Student: The target is the HPt domain-containing protein from Desulfatirhabdium butyrativorans.
Target sequence: MDFKTIAGNLGLDEEDIVEVAQLFIQTAPGELEKLAQAQRNMDAKLAAEAAHSIKGSSSTLGLDETAKLAQIVVKQGREKDLEGLKSSLPRLIQELQHTVASLSQQIKDRTG
Starting binder: MKLSKKEKKEREIEELIRAIKRLGKIYEKLEKAGINTEPAKNLKEFLIKGIKEAKKKLKKLLKQ

This is the structural model for those sequences.
């Protein structure tokens, strides 16, 4: 992730983007819980709602793979494509977990 | 030196207050910059949600 470029595009400081990234990490457990619940109950509406939130925040931070998978889940949830969701929900969950871990490490390395 | 339960709670309160202030300043910067791209709009919404959740946690801690 290039914090400086993202900050420049938004009229913000690099440290502002670090704070936004920390917020993303902080909110991820709640979104993961909603995705897991949607997976257990095959709840297309909940899947779309959680994925829409994830897409918005991940897009802001340039987290392209997370945003791409989130958009797939949003579309499938809105279409009530339960068969598609059986595949896409676990992929989004895994990708979000990976992204949070990677982002957490990048922030630690940056501060020292 | 292990922090007590009271000291951990006080630290969490301070961190929430500081986070609310920092997120609020970022929101004001976005408003002042006048950038209306989709990423900027998404970030404003994300910040509002984050501030709201931090305030909710803070309110709960202050009731304990």
């Amino acid at each position: 992730m290039d914090f400086k470029t993202i900050a420049g595009n938004l009229g913000l400081d690099e440290e502002d983007i670090v704070e936004v990234a920390q917020l993303f990490i902080q909110t991820a457990p709640g979104e993961l819980e909603k995705l897991a619940q949607a997976q257990r109950n095959m709840d297309a509406k909940l899947a779309a709602e959680a994925a829409h939130s994830i897409k918005g925040s991940s897009s802001t931070l340039g987290l392209d793979e997370t945003a791409k998978l989130a958009q797939i889940v949003v579309k499938q949830g809105r279409e009530k494509d339960l068969e598609g969701l059986k595949s896409s929900l676990p992929r989004l969950i895994q990708e979000l977990q990976h992204t949070v871990a990677s982002l957490s490490q990048q922030i630690k390395d940056r501060t020292g | 030196m292990k922090l007590s339960k009271k000291e951990k709670k006080e630290r969490e309160i301070e961190e929430l207050i500081r986070a609310i202030k920092r997120l609020g300043k970022i929101y004001e910067k976005l408003e002042k910059a006048g950038i209306n791209t989709e990423p900027a709009k998404n970030l404003k919404e994300f910040l509002i949600k984050g501030i709201k959740e931090a305030k909710k946690k803070l309110k709960k801690l202050l009731k304990q």

Tutor: The structures and binding outcomes we discuss are all computed by a prediction model; none is measured.

Student: The first trial joins F46R and L47F, both in the binder's helix 2. Phe46 packs against the target's Val20, Leu23, Phe24 and Ser57, while Leu47 only grazes Val20. Do these mutations improve the predicted affinity for the target?

Tutor: No, predicted affinity drops, and by a lot. The model no longer settles on a placement for either residue, so there are no new contacts to read. A likely reason is that a charged Arg46 suits a greasy pocket poorly, though L47F may share the blame. The starting design remains the running best.

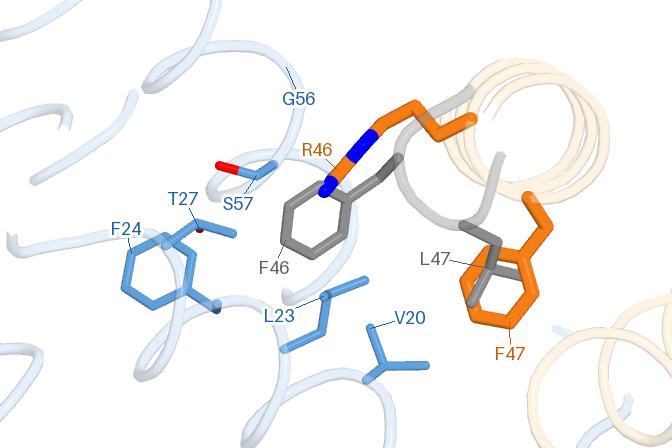
Close-up of F46R and L47F with the target's Val20, Leu23, Phe24, Thr27, Gly56 and Ser57; old side chains are gray, new ones orange and target residues blue. Dashes in these pictures mark polar contacts in a single prediction; the text goes by what most predictions agree on, which may be fewer bonds.

Student: Explain what K57R with K63A does to predicted binding. Both lysines are in helix 2, and neither holds a steady contact with the target.

Tutor: It leaves predicted binding about unchanged. Arg57 and Ala63 make no steady contact either, which probably explains the small effect. Neither mutation is carried forward.

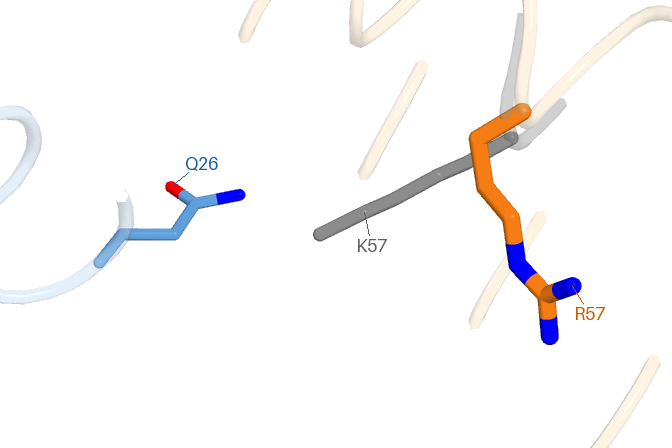
Close-up of K57R with the target's Gln26.

Student: Now K8R and L30A, both in helix 1. Lys8 has no steady target contact; Leu30 packs on the target's Leu12. Does the pair impair predicted binding?

Tutor: No, it improves predicted binding, and both mutations are carried forward. Arg8 still touches nothing steadily, and Ala30 only brushes Leu12. Elsewhere, the binder's Ala33 now packs on the target's Gly11, and Leu43 on Leu10. Perhaps the smaller Ala30 lets the neighboring parts sit closer, but the trial doesn't separate the two mutations.

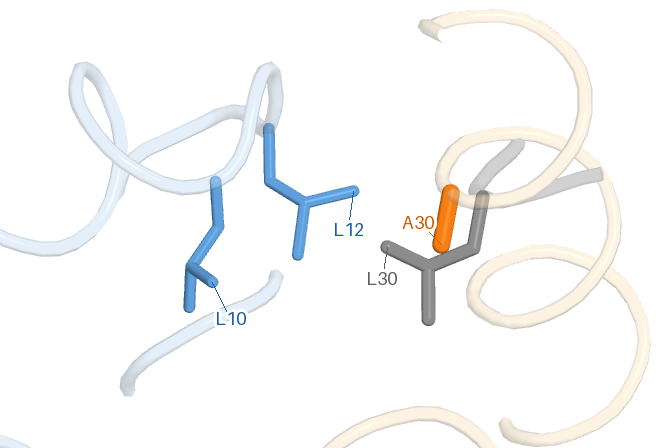
Close-up of L30A with the target's Leu10 and Leu12.

Student: Against that new running best, is the F46N, K49R variant predicted to bind more tightly? In helix 2, Phe46 fills the space by the target's Val20, Leu23, Phe24 and Ser57, and Lys49 has a salt bridge with Glu31 and an H-bond to Ser53.

Tutor: No; predicted binding is far weaker. Asn46 keeps only Ser57, and Arg49 has just a slight touch on Ser53, with the salt bridge gone. Asn is small and polar, so it probably can't replace Phe's greasy contacts, but the loss at position 49 may count too. The running best stands.

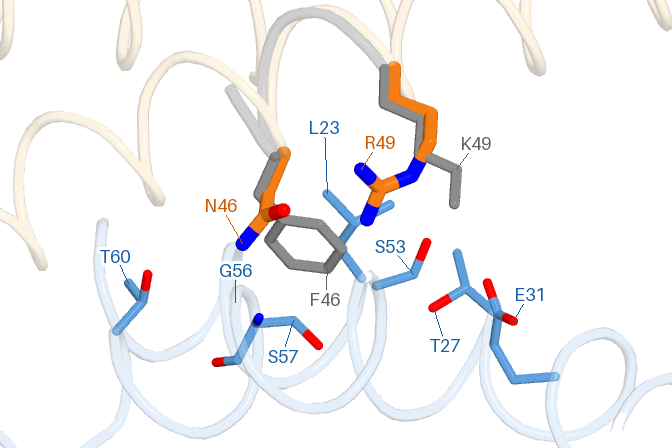
Close-up of F46N and K49R with the target's Leu23, Thr27, Glu31, Ser53, Gly56, Ser57 and Thr60.

Student: Does I26Y with L43M strengthen predicted binding? Ile26, in helix 1, packs on the target's Leu12, Asp16 and Glu19. Leu43, in helix 2, packs on Leu10, Val20 and Thr60, and its backbone H-bonds to Thr60.

Tutor: No, predicted binding gets much weaker. Neither new residue has a trustworthy placement. Tyr26 is bulkier than Ile and may not fit, but the contacts can't show which mutation does the harm. Neither is kept.

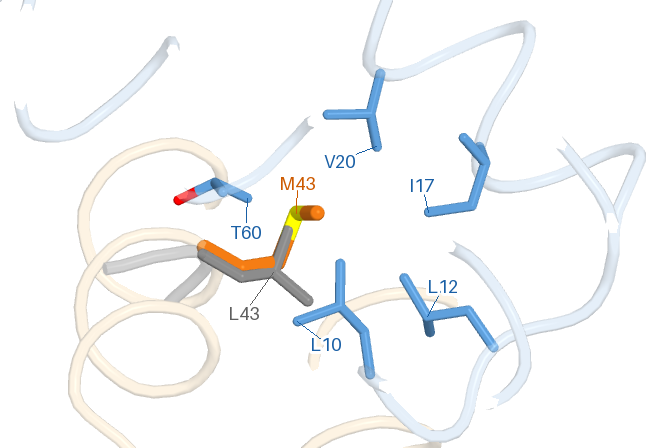
Close-up of L43M with the target's Leu10, Leu12, Ile17, Val20 and Thr60.

Student: Which direction does predicted affinity move with I26M and N42E? Ile26 has the contacts just described; Asn42, in helix 2, packs on the target's Gly56.

Tutor: Downward. Yet Met26 keeps all of Ile26's contacts and adds Val20, Glu42 stays on Gly56 and gains a salt bridge with the target's Lys55, and the binder's Leu43 adds Leu12. The contacts don't explain the predicted loss. The running best is unchanged.

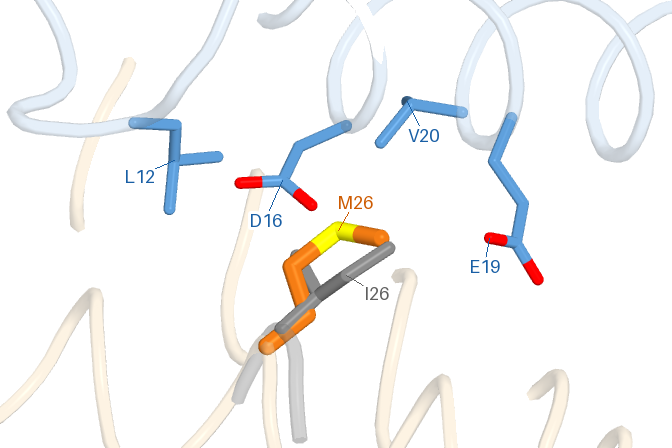
Close-up of I26M with the target's Leu12, Asp16, Glu19 and Val20.

Student: Next, R22N and K29Y in helix 1. Arg22 packs on the target's Glu19 and forms a salt bridge with it. Lys29 packs on Leu12 and Asp16, with salt bridges to Asp13 and Asp16. Do these mutations improve predicted affinity?

Tutor: No, predicted affinity drops sharply. Asn22 hardly meets Glu19, and Tyr29 is left with light touches on Leu12 and Asp16. A likely reason is the loss of Lys29's positive charge beside two acidic residues, though the pair doesn't isolate either mutation. Both are dropped.

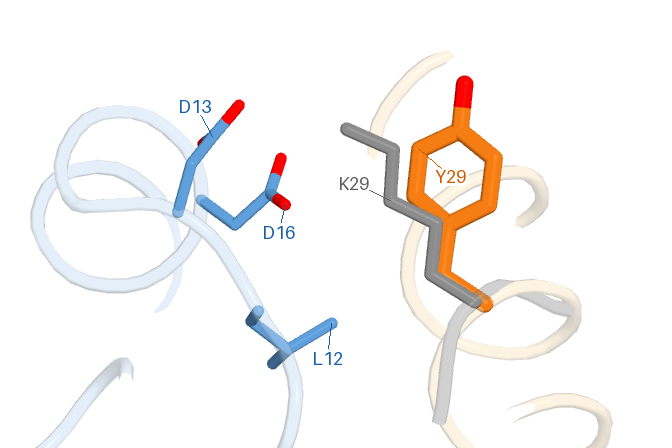
Close-up of K29Y with the target's Leu12, Asp13 and Asp16.

Student: Explain what L23M with A40S does to predicted binding. The binder's Leu23, in helix 1, packs on the target's own Leu23; Ala40, in helix 2, lightly touches Leu10.

Tutor: It impairs predicted binding. Met23 still packs on the target's Leu23, Ser40 still has its light touch on Leu10, and the binder's Ile26 even gains Val20. Nothing in these contacts accounts for the decline. The running best stays.

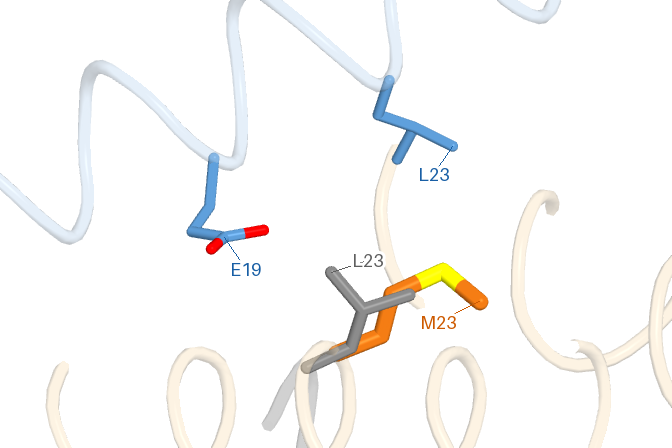
Close-up of L23M with the target's Glu19 and Leu23.

Student: Does A19Q with R22V impair predicted binding? Both are in helix 1. Ala19 has no steady target contact, and Arg22 has its packing and salt bridge with the target's Glu19.

Tutor: No, it improves predicted binding, and both mutations join the running best. Gln19 H-bonds to the target's Gln26. Val22 still packs on Glu19 but can't form a salt bridge; the binder's Arg18 now forms one instead. Ile26 gains Val20 and Asn42 an H-bond to Ser59, while Ala33 loses its packing on Gly11. The new polar contact and the replacement charge pair may both help, but the two mutations aren't tested apart.

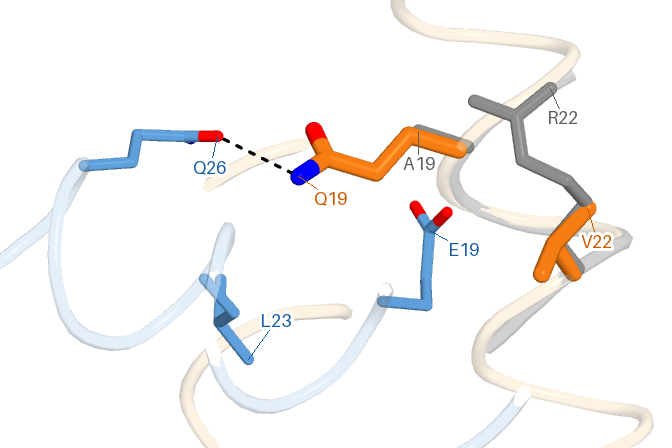
Close-up of R22V and A19Q with the target's Glu19, Leu23 and Gln26.

Student: Is the Q19N, A33F variant predicted to bind more tightly than this running best? Gln19 has that H-bond to the target's Gln26, and Ala33, also in helix 1, lightly touches Leu10 and Gly11.

Tutor: No; predicted binding is weaker. Asn19 only skims Gln26, probably because its side chain is shorter. Phe33 packs on Leu10 and Gly11, but the binder's Ile35 loses Leu10 and Asn42 loses its H-bond to Ser59. Neither mutation is kept.

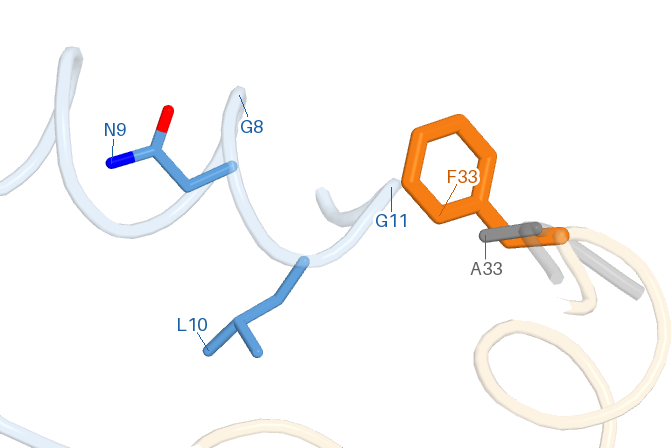
Close-up of A33F with the target's Gly8, Asn9, Leu10 and Gly11.

Student: Does R18Y with F46I strengthen predicted binding? Arg18, in helix 1, has the salt bridge with the target's Glu19; Phe46 still packs on Val20, Leu23, Phe24 and Ser57.

Tutor: No, predicted binding gets weaker. Tyr18 finds no steady contact, and Ile46 packs only on Ser57 and Thr60. The binder also loses Ile26's packing on Val20 and the H-bonds from Asn42 to Ser59 and Lys49 to Ser53. Ile is greasy but smaller than Phe, so it probably fills less of the pocket; losing Arg18's charge may add to that. The running best holds.

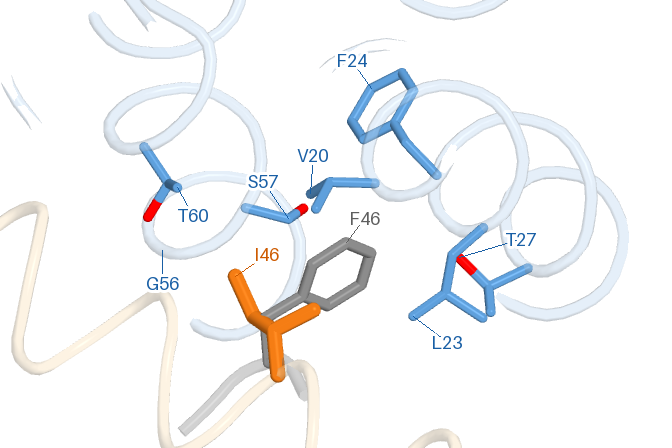
Close-up of F46I with the target's Val20, Leu23, Phe24, Thr27, Gly56, Ser57 and Thr60.

Student: Which direction does predicted affinity move with R18M and L23A? Arg18 pairs with the target's Glu19, and the binder's Leu23 packs on the target's Leu23.

Tutor: Downward. Met18 has no steady contact, and Ala23 barely reaches the target's Leu23. Gln19 now packs on Leu23 and Gln26, and Lys25 forms a salt bridge with Glu19, but Ile26 and Lys29 lose Leu12, and Asn42 loses Ser59. Ala's small size probably leaves a gap, though R18M is a second suspect. Both are dropped.

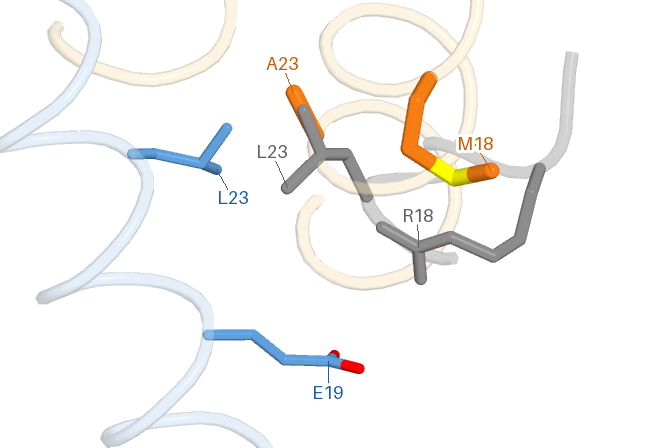
Close-up of L23A and R18M with the target's Glu19 and Leu23.

Student: Do N42Q and K57N improve predicted affinity? Asn42 packs on the target's Gly56 and H-bonds to Ser59; Lys57 faintly touches Gln26. Both are in helix 2.

Tutor: No, predicted affinity is about steady. Gln42 keeps Gly56 without the H-bond, and Asn57 has no steady contact. That H-bond may therefore contribute little. The running best remains as it was.

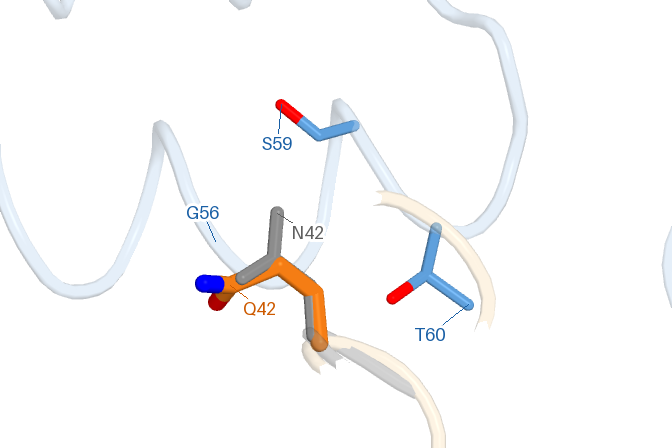
Close-up of N42Q with the target's Gly56, Ser59 and Thr60.

Student: Explain what R18M with L47F does to predicted binding. Arg18 pairs with the target's Glu19, and Leu47 slightly touches Val20.

Tutor: It impairs predicted binding severely. Phe47 packs on Leu10, Val20 and Thr60, and Met18 on the target's Leu23, but the whole binder shifts. Gln19 trades its H-bond to Gln26 for packing on Leu23, and Ile26 loses Leu12 and Glu19. New contacts also form from the binder's Glu12 to the target's Lys34 and from Glu15 to Thr27. The bulk of Phe47 may force the shift, though R18M could contribute. Neither is kept.

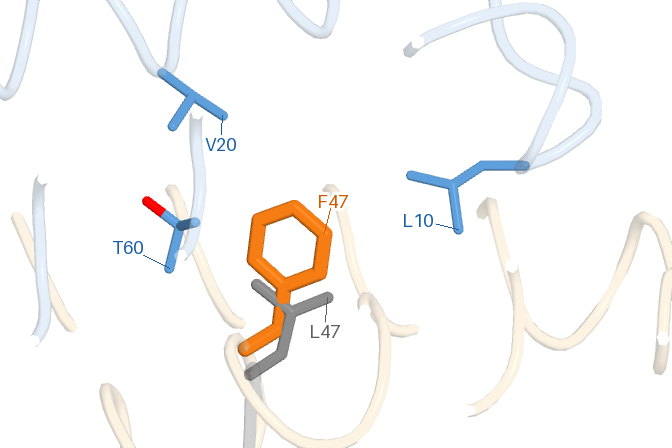
Close-up of L47F, the old binder laid onto the new pose, with the target's Leu10, Val20 and Thr60.

Student: Does Q19N with L43Y impair predicted binding? Gln19 H-bonds to the target's Gln26. Leu43 packs on Leu10, Val20 and Thr60, with its backbone H-bond to Thr60.

Tutor: Yes, predicted binding is badly impaired, and neither new residue is placed with any confidence. Tyr43 is larger and more polar than Leu, so it may not fit there, but the mutations can't be judged separately. The running best stays.

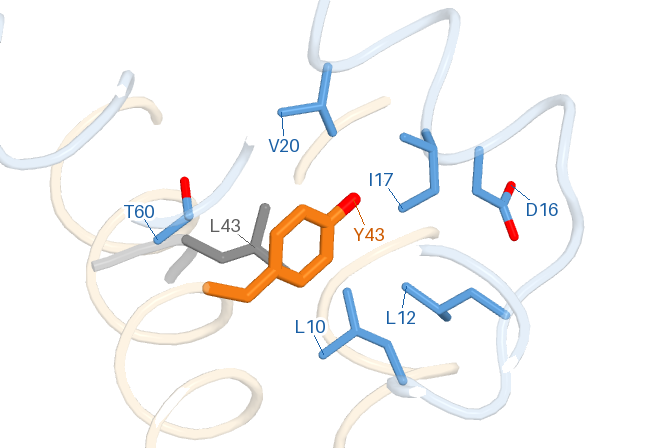
Close-up of L43Y with the target's Leu10, Leu12, Asp16, Ile17, Val20 and Thr60.

Student: Is the L23I, I35V variant predicted to bind more tightly than the running best? The binder's Leu23 packs on the target's Leu23; Ile35, in the loop between the helices, packs on Leu10.

Tutor: No; predicted binding is weaker. Ile23 still packs on the target's Leu23, but Val35 makes only light contact with Asn9, Leu10 and Gly11. Ala33 regains Gly11, while Leu43 loses Leu10 and Asn42 loses Ser59. Val's smaller side chain may loosen the loop's hold on Leu10. Neither mutation is adopted.

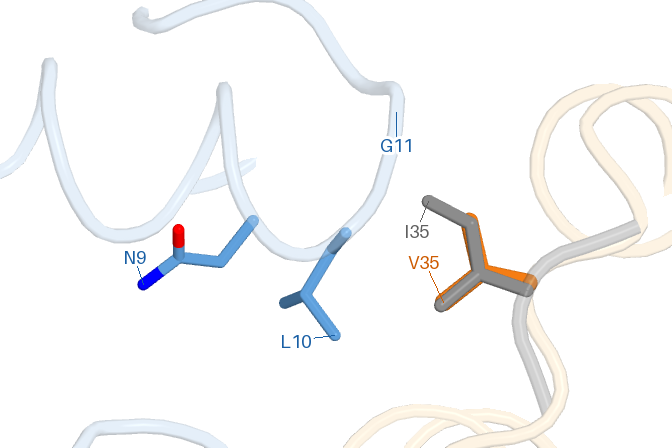
Close-up of I35V with the target's Asn9, Leu10 and Gly11.

Student: So which design is the overall best?

Tutor: The one carrying K8R, L30A, A19Q and R22V, with predicted binding far better than the start's.
Final binder: MKLSKKERKEREIEELIRQIKVLGKIYEKAEKAGINTEPAKNLKEFLIKGIKEAKKKLKKLLKQ

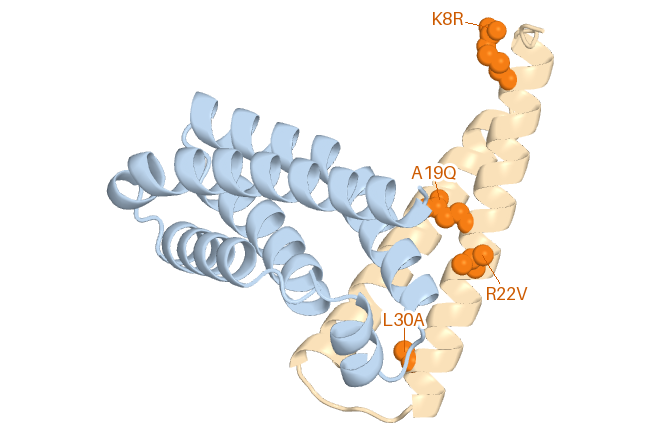
The whole final complex, target pale blue and binder pale orange, with the side chains that differ from the start as orange spheres.

Student: What does this target want from a binder?

Tutor: The predictions favor a greasy core framed by charge. In helix 2, they favor Phe46 against Val20, Leu23, Phe24 and Ser57: the variants with Arg, Asn and Ile all come out worse there. Leu43 is favored over Met or Tyr, and Leu47 over Phe. In helix 1, Ile26 does better than Tyr or Met, and Leu23 better than Met, Ala or Ile. Ile35 in the loop is favored over Val.

Around that core, Lys29 suits the acidic Asp13 and Asp16, and Arg18 suits Glu19. Gln19 is favored over Asn for reaching Gln26. Position 22 accepts Val when Arg18 covers Glu19, and position 30 accepts a small Ala. Position 42 tolerates Gln, but the variant with Glu does worse.

What to avoid, then, is charge or small polar groups at position 46, an aromatic ring at 26, 43 or 47, and loss of the positive charge at 29. Every trial pairs two mutations, so each of these single-position lessons is an inference, not an isolated effect.